# Mutating a minibinder against flagellar protein FliT

The target was flagellar protein FliT, from the Terrabacteria group.

Target sequence: MDTQQQLLQVSAKLYQVLESVPHGEQRDAFLQDVDRLLNERGRLIESLVQNNIQLDSHNKDHVLLKKLDEGIKQRLEQVMEAIKLDMKNLQKTKKHEKRYINPYASVQVMDGKYYDRKS

Starting binder sequence: VSEIAAFLARLESLLRWFLLSDDDDDDDDDDESEEVRRRRRRIARDFRRLRRQFRRVYRTAVRDRALYRGAQ

Modelled complex:
């Protein structure tokens, strides 16, 4: 199987894996799988570049590669959104525990709530 | 290229903000639950890994620009 077909297969697999983003402890294994696929994809792309292979917008496989690249980027953004949601949920838990949080605090409060409470 | 740089800058800003919040815990709050502390460490690890993954995607996007150079 040639490098371009391998790149198609890896890109399609990566797109499929990114469809469902787990939360919590299962996310580590998910991110390890994504790392592995991104490494292989990067190696295949580097090989094409080193061999001066040019992608042609009239070749259906090359159009599909471009669409998969865009989809992979979009789905990686969804992984970021899942992590941001976890961060927001954690911040809510800390805020309810403390009852006072100001993310826009001035220089005196730039050290934030980690400052010793003097009250 | 500049879209990629802007996205990476946003990602770095979010990570920096989150890591600064993580440092807060070491100073003055002993009553934070072990569950909250564990969740924060996991989130930070996941975020650092995602940052590396985005860097890989965007480094290969620079390479993709080289691949598409003749395609315009």
């Amino acid at each position: 199987m040639d490098t371009q077909q391998q790149l198609l297969q890896v890109s399609a697999k990566l797109y499929q894996v990114l469809e469902s983003v787990p939360h919590g402890e299962q996310r580590d294994a998910f991110l390890q799988d994504v790392d592995r696929l991104l490494n292989e994809r990067g190696r295949l792309i580097e090989s094409l570049v080193q061999n001066n292979i040019q992608l042609d917008s009239h070749n259906k496989d090359h159009v599909l590669l471009k669409k998969l690249d865009e989809g992979i980027k979009q789905r990686l953004e969804q992984v970021m959104e899942a992590i941001k949601l976890d961060m927001k949920n954690l911040q809510k838990t800390k805020k309810h525990e403390k009852r006072y949080i100001n993310p826009y605090a001035s220089v005196q409060v730039m050290d934030g709530k980690y400052y010793d409470r003097k009250s | 290229v500049s879209e990629i740089a802007a996205f990476l800058a946003r990602l770095e800003s979010l990570l920096r903000w989150f890591l600064l919040s993580d440092d807060d815990d070491d100073d003055d709050d002993d009553d934070e639950s072990e569950e909250v502390r564990r969740r924060r460490r996991r989130i930070a690890r996941d975020f650092r890994r995602l940052r590396r993954q985005f860097r890989r995607v965007y480094r290969t996007a620079v390479r993709d620009r080289a691949l598409y150079r003749g395609a315009q």

None of these binders was made or assayed; all structures and binding effects are computed predictions.

## D46Y

Asp46, in the binder's second helix, formed a salt bridge with FliT's Arg27 and lay against Leu31 and Ile83, near the like-charged Asp28. Carrying D46Y, the binder was predicted to bind more weakly than the starting design. It could not be placed reliably on the target, perhaps because tyrosine removed the charge pairing and added bulk.

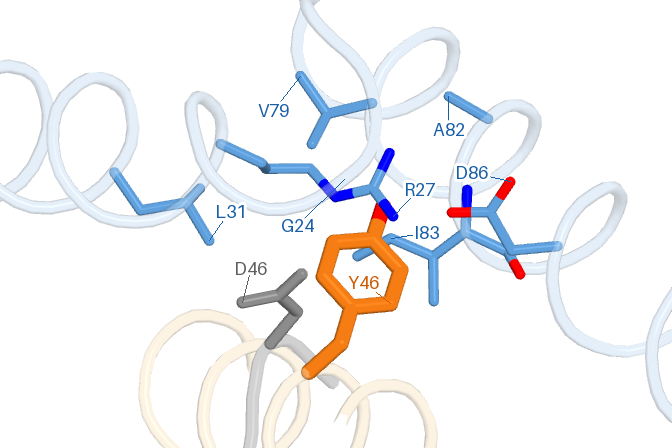
D46Y overlaid on the earlier pose near FliT's Arg27, Leu31 and Ile83, with the old side chain gray, the new one orange and target residues blue. Here and below, any dashes link polar atoms that lie close in one sampled model; some don't hold up in repeat predictions, and the text doesn't count them.

## D24L, R40Y and L67V

Binder Asp24, in the first helix, had no lasting target contact. In the second helix, Arg40 touched FliT's Leu90 near Lys94, while Leu67 met its Leu48, Val49 and Leu55. The computed binding call was a weakening relative to the starting design. No dependable pose emerged, and no single mutation could be blamed.

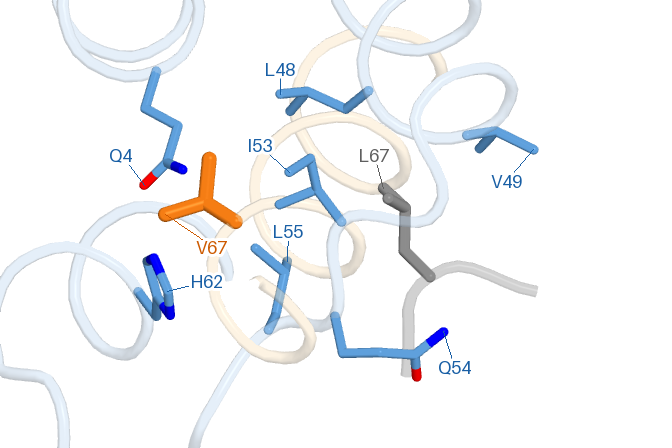
L67V overlaid on the earlier pose near FliT's Leu48, Val49 and Leu55.

## R39D and A66T

In the binder's second helix, Arg39 rested on FliT's Leu90 and Ala66 grazed Gln54. The predicted affinity conferred by R39D and A66T roughly equalled that of the starting design. Asp39 still touched Leu90, suggesting that this contact needed no particular charge, and Thr66 found no regular partner.

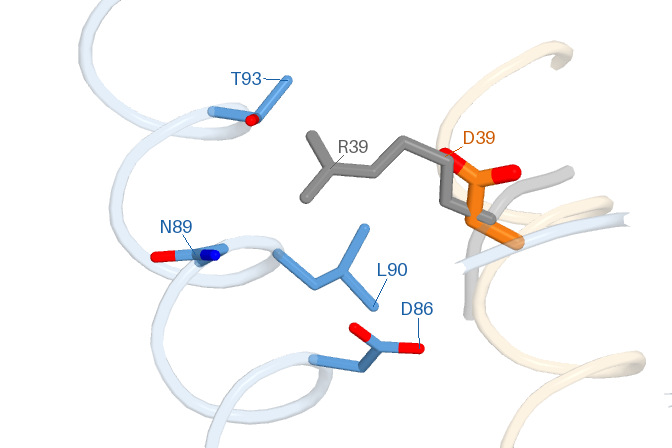
R39D near FliT's Asp86, Leu90 and Thr93.

## L14I and A71G

Leu14, in the binder's first helix, lay against FliT's Lys84, and Ala71, in the tail, brushed Leu55. The prediction flagged this pair as making little difference to affinity. Ile14 kept Lys84 and added Met87, while Gly71 stayed marginal. Both were modest chemical changes, and the starting design remained the best design so far.

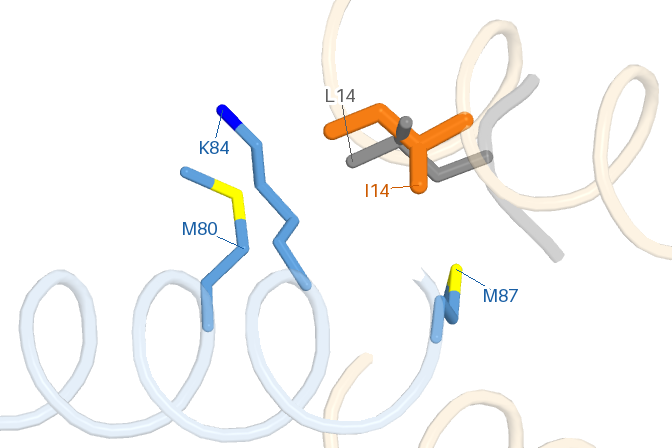
L14I near FliT's Met80, Lys84 and Met87.

## V36W

Val36, early in the binder's second helix, touched only FliT's Leu90. With V36W, the binder was predicted to bind more strongly, and the mutation was kept. Trp36 spanned Leu90 and Lys94 and hydrogen-bonded to the Leu90 backbone. The gain plausibly came from the indole ring, which offers both a broad surface and a hydrogen-bond donor.

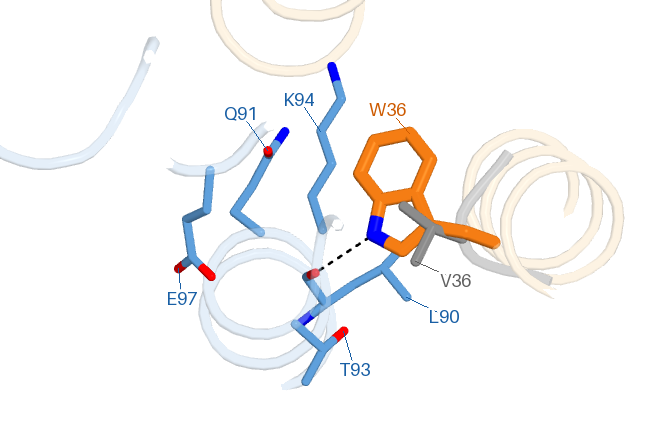
V36W near FliT's Leu90, Thr93 and Lys94.

## W36I

This mutant replaced the binder's new Trp36, which had engaged FliT's Leu90 and Lys94. Modelled binding weakened relative to the best design so far, so tryptophan stayed. Ile36 reached Leu90 and Thr93 but lost Lys94 and the hydrogen bond. Like valine, it has no side-chain donor, suggesting that hydrophobicity alone was not enough.

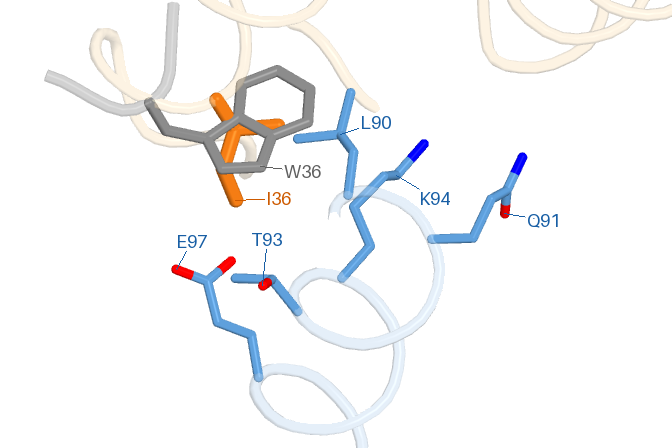
W36I near FliT's Leu90, Thr93 and Lys94.

## W17L

Trp17, in the binder's first helix, leaned on FliT's Gln91. The expected affinity with W17L trailed that of the best design so far. Leu17 held no consistent target contact, so the smaller side chain probably gave up an interaction without supplying another.

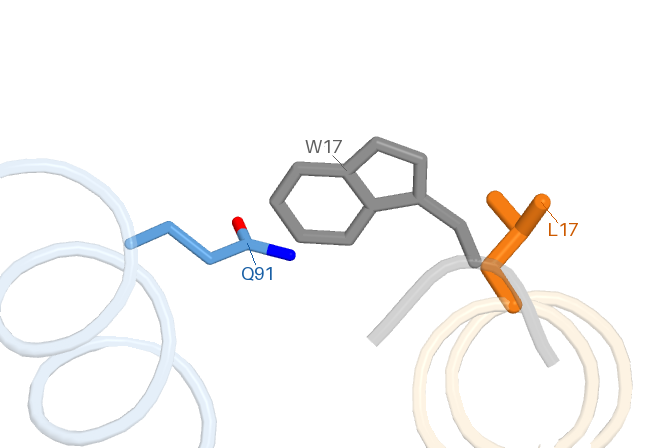
W17L near FliT's Gln91.

## L50W and R51I

Leu50, midway along the binder's second helix, nestled against FliT's Val79, Met80 and Ile83, while Arg51 skimmed Met80. The prediction flagged a large affinity loss, and the pose became uncertain. Tryptophan may have been too big for this hydrophobic patch, although R51I could also have contributed.

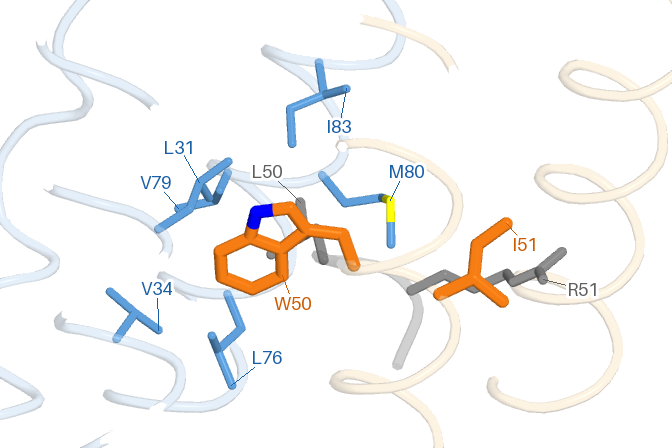
L50W and R51I near FliT's Val79, Met80 and Ile83.

## L67V

Binder Leu67 contacted FliT's Leu48, Val49 and Leu55, and its backbone hydrogen-bonded to that of Leu55. Carrying L67V alone, the binder was predicted to bind about as well as the best design so far, and the mutation was not kept. Val67 only brushed Leu55, so the lost contacts apparently mattered little. This hinted that D24L or R40Y lay behind the earlier triple mutant's loss, though that mutant lacked Trp36.

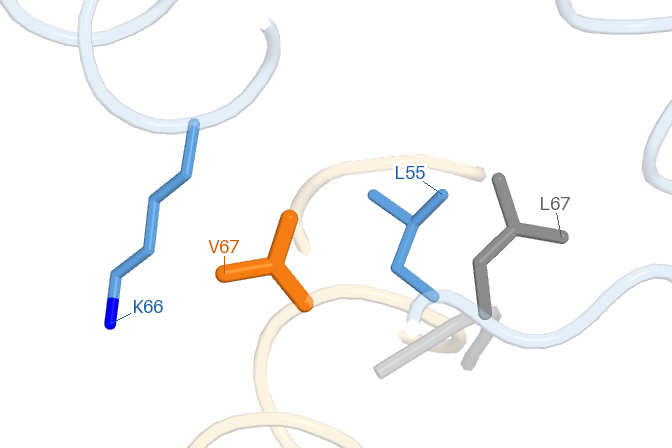
L67V near FliT's Leu55 and Lys66, with the old binder overlaid on the new pose.

## A61E

Ala61, late in the binder's second helix, barely reached FliT's Asp69 and Lys73. The computed binding call for A61E was essentially unchanged, and alanine stayed. Glu61 formed a salt bridge with Lys73, but binder Arg42 lost one with the target's Glu25. These may have offset each other, and exposed salt bridges often add little.

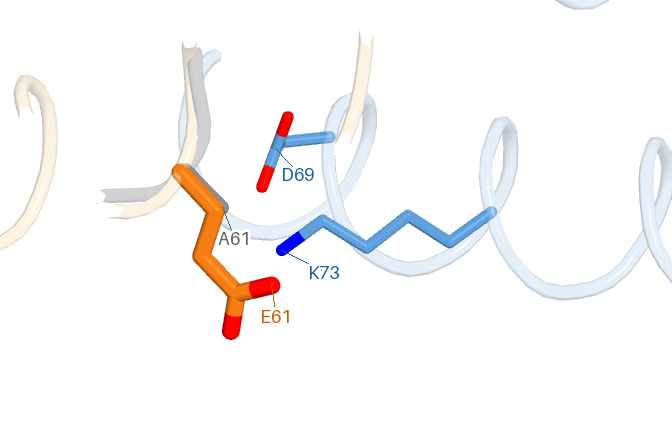
A61E near FliT's Asp69 and Lys73.

## Q53N and D64E

In the binder's second helix, Gln53 touched FliT's Val34, Asp35 and Leu38 and hydrogen-bonded to Asp35 and the Leu31 backbone. Binder Asp64 paired with the target's Arg41, near Asp69. The predicted affinity conferred by Q53N and D64E exceeded that of the best design so far, and both were carried forward with V36W.

The shorter Asn53 kept Asp35 and Leu38 but lost the hydrogen bonds. The longer Glu64 retained its salt bridge and reached Ile45. The pose also shifted, bringing binder Ile4 onto FliT's Lys73, so the gain may have reflected the overall fit.

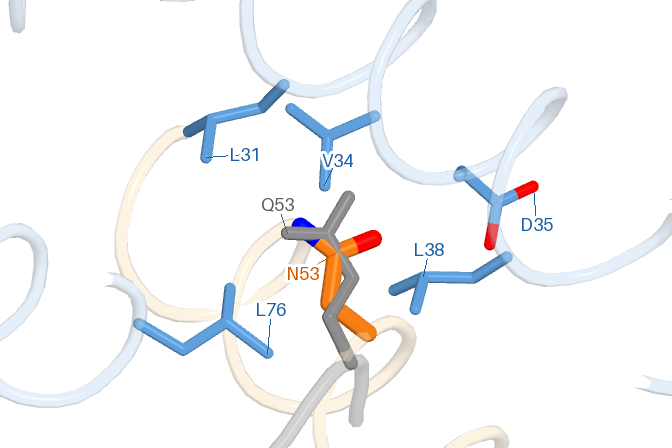
Q53N near FliT's Leu31, Val34, Asp35 and Leu38.

## F18L, W36I and A71L

Phe18, in the binder's first helix, touched FliT's Met87 and Leu90. Binder Trp36 engaged Leu90 and Lys94, and Ala71 grazed Leu55 and Lys66. The prediction flagged no real affinity change, and none of these mutations was adopted.

Leu18 scarcely met Met87, and Ile36 lacked the hydrogen bond, though this time it reached Lys94. Leu71 spread across the target's Leu55, Asp56, Ser57 and Lys66, possibly making up for the cost W36I had shown alone.

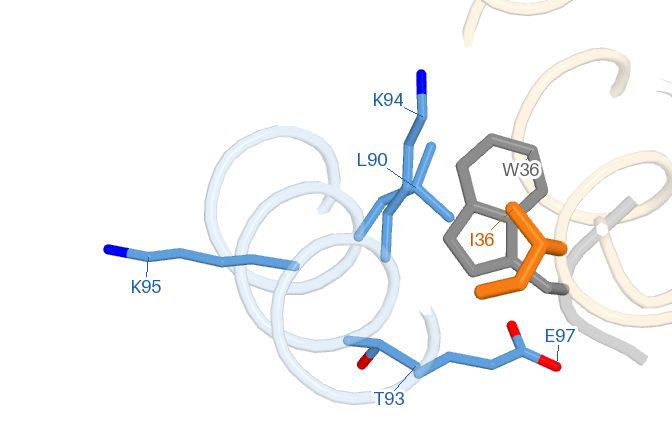
W36I near FliT's Leu90, Thr93 and Lys94.

## R49Y, R52D and F54L

In the binder's second helix, Arg49 and Arg52 formed salt bridges with FliT's Asp28 and Asp35, respectively, and Phe54 lay on Leu76 and Glu77. Carrying these mutations, the binder was predicted to bind far more weakly than the best design so far. No reliable pose was found. Removing both positive charges, placing an acid near Asp35 and shrinking a hydrophobic side chain could each have contributed.

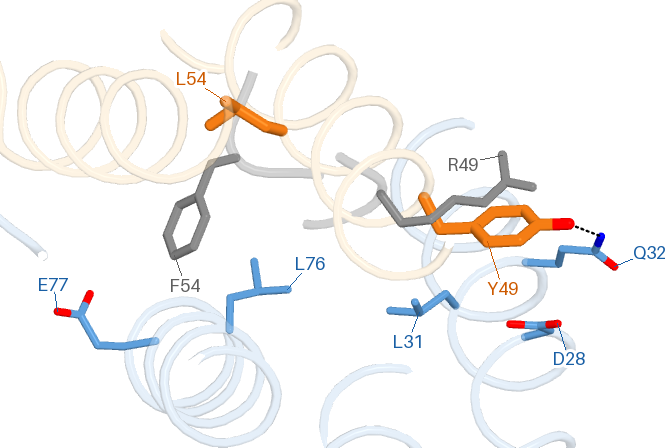
R49Y and F54L near FliT's Asp28, Leu31, Leu76 and Glu77.

## N53E and R69E

Binder Asn53 sat against FliT's Asp35 and Leu38, while Arg69, in the tail, just reached Gln54. Modelled binding weakened sharply relative to the best design so far. Glu53 kept the same neighbors but put a negative charge beside Asp35, and binder Arg52 stopped packing against that residue. Repulsion was a plausible cause, but R69E could not be excluded, even though Glu69 hardly touched the target.

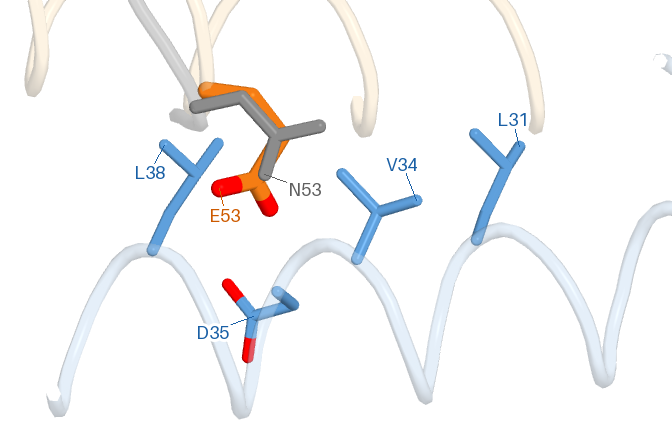
N53E near FliT's Asp35 and Leu38.

## R45Y, Y68F and R69M

Arg45, in the binder's second helix, formed a salt bridge with FliT's Asp28. In the tail, Tyr68 touched the target's Leu55 and Arg69 grazed Gln54. The expected affinity with these mutations fell far below that of the best design so far.

Tyr45 barely met Asp28, Phe68 contacted Leu55 and Lys66, and Met69 had no stable partner. The lost salt bridge may have been responsible. However, this mutant and the previous one both removed Arg69, which might have mattered in ways its contacts did not reveal.

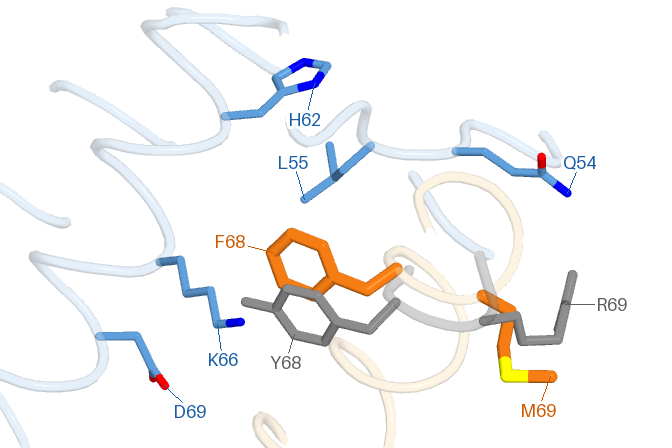
Y68F and R69M near FliT's Gln54, Leu55 and Lys66.

## W17E, F18L and Y68F

Binder Trp17 now touched FliT's Met87 and Gln91, Phe18 touched Met87 and Leu90, and Tyr68 touched Leu55. The prediction flagged an affinity gain over the best design so far, and all three mutations were kept.

Glu17 stayed on the target's Met87 and formed a salt bridge with Lys88, an interaction that leucine could not have offered there. Leu18 kept Met87, and Phe68 met Leu55 and Leu65. Charge pairing and hydrophobic packing may both have helped, but no mutation was isolated.

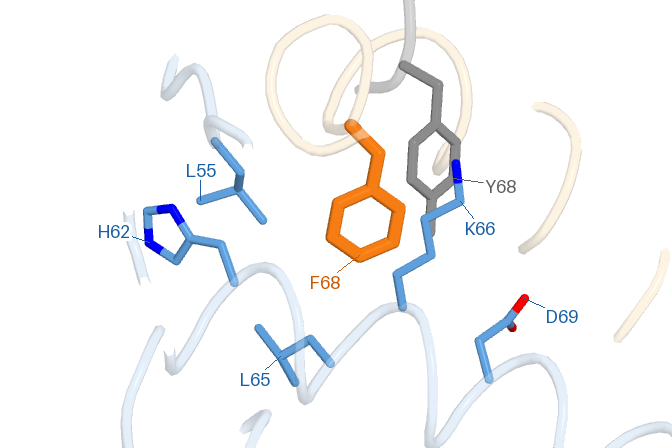
Y68F near FliT's Leu55, Leu65 and Lys66.

## The resulting design

The best design overall carried W17E, F18L, V36W, Q53N, D64E and Y68F. It was predicted to bind far better than the starting design, with a confidently modelled interface.

Final binder sequence: VSEIAAFLARLESLLRELLLSDDDDDDDDDDESEEWRRRRRRIARDFRRLRRNFRRVYRTAVRERALFRGAQ

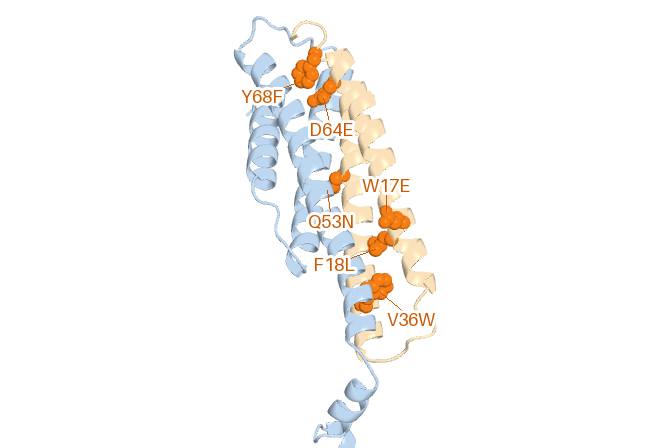
The whole final complex, with FliT pale blue, the binder pale orange and side chains that differ from the start shown as orange spheres.

## What FliT wants from a binder

The predictions favored a hydrophobic center, with binder Phe7, Leu11, Leu14, Ile43, Phe47, Leu50 and Phe54 covering FliT's surface from Leu76 to Met87. The clearest single gain was tryptophan at binder position 36, packing against the target's Leu90 and Lys94 and hydrogen-bonding to its backbone.

Around that center, they favored complementary charges: binder Asp46 facing FliT's Arg27, and arginines at 45, 49, 52 and 56 facing its Asp28 and Asp35. Binder Glu17 near Lys88, Glu64 near Arg41, neutral Asn53 near Asp35 and Phe68 near Leu55 also appeared in favorable mutants, though only in combination.

They disfavored tyrosine at binder position 46, leucine at 17 and, as a lone change, isoleucine at 36. Combined mutants also argued for caution about bulk at 50, acids at 52 or 53, and removing Arg45, Arg49 or Arg69. Neither an extra salt bridge at 61 nor fewer contacts at 67 moved predicted binding much, so a contact's presence alone said little about its worth.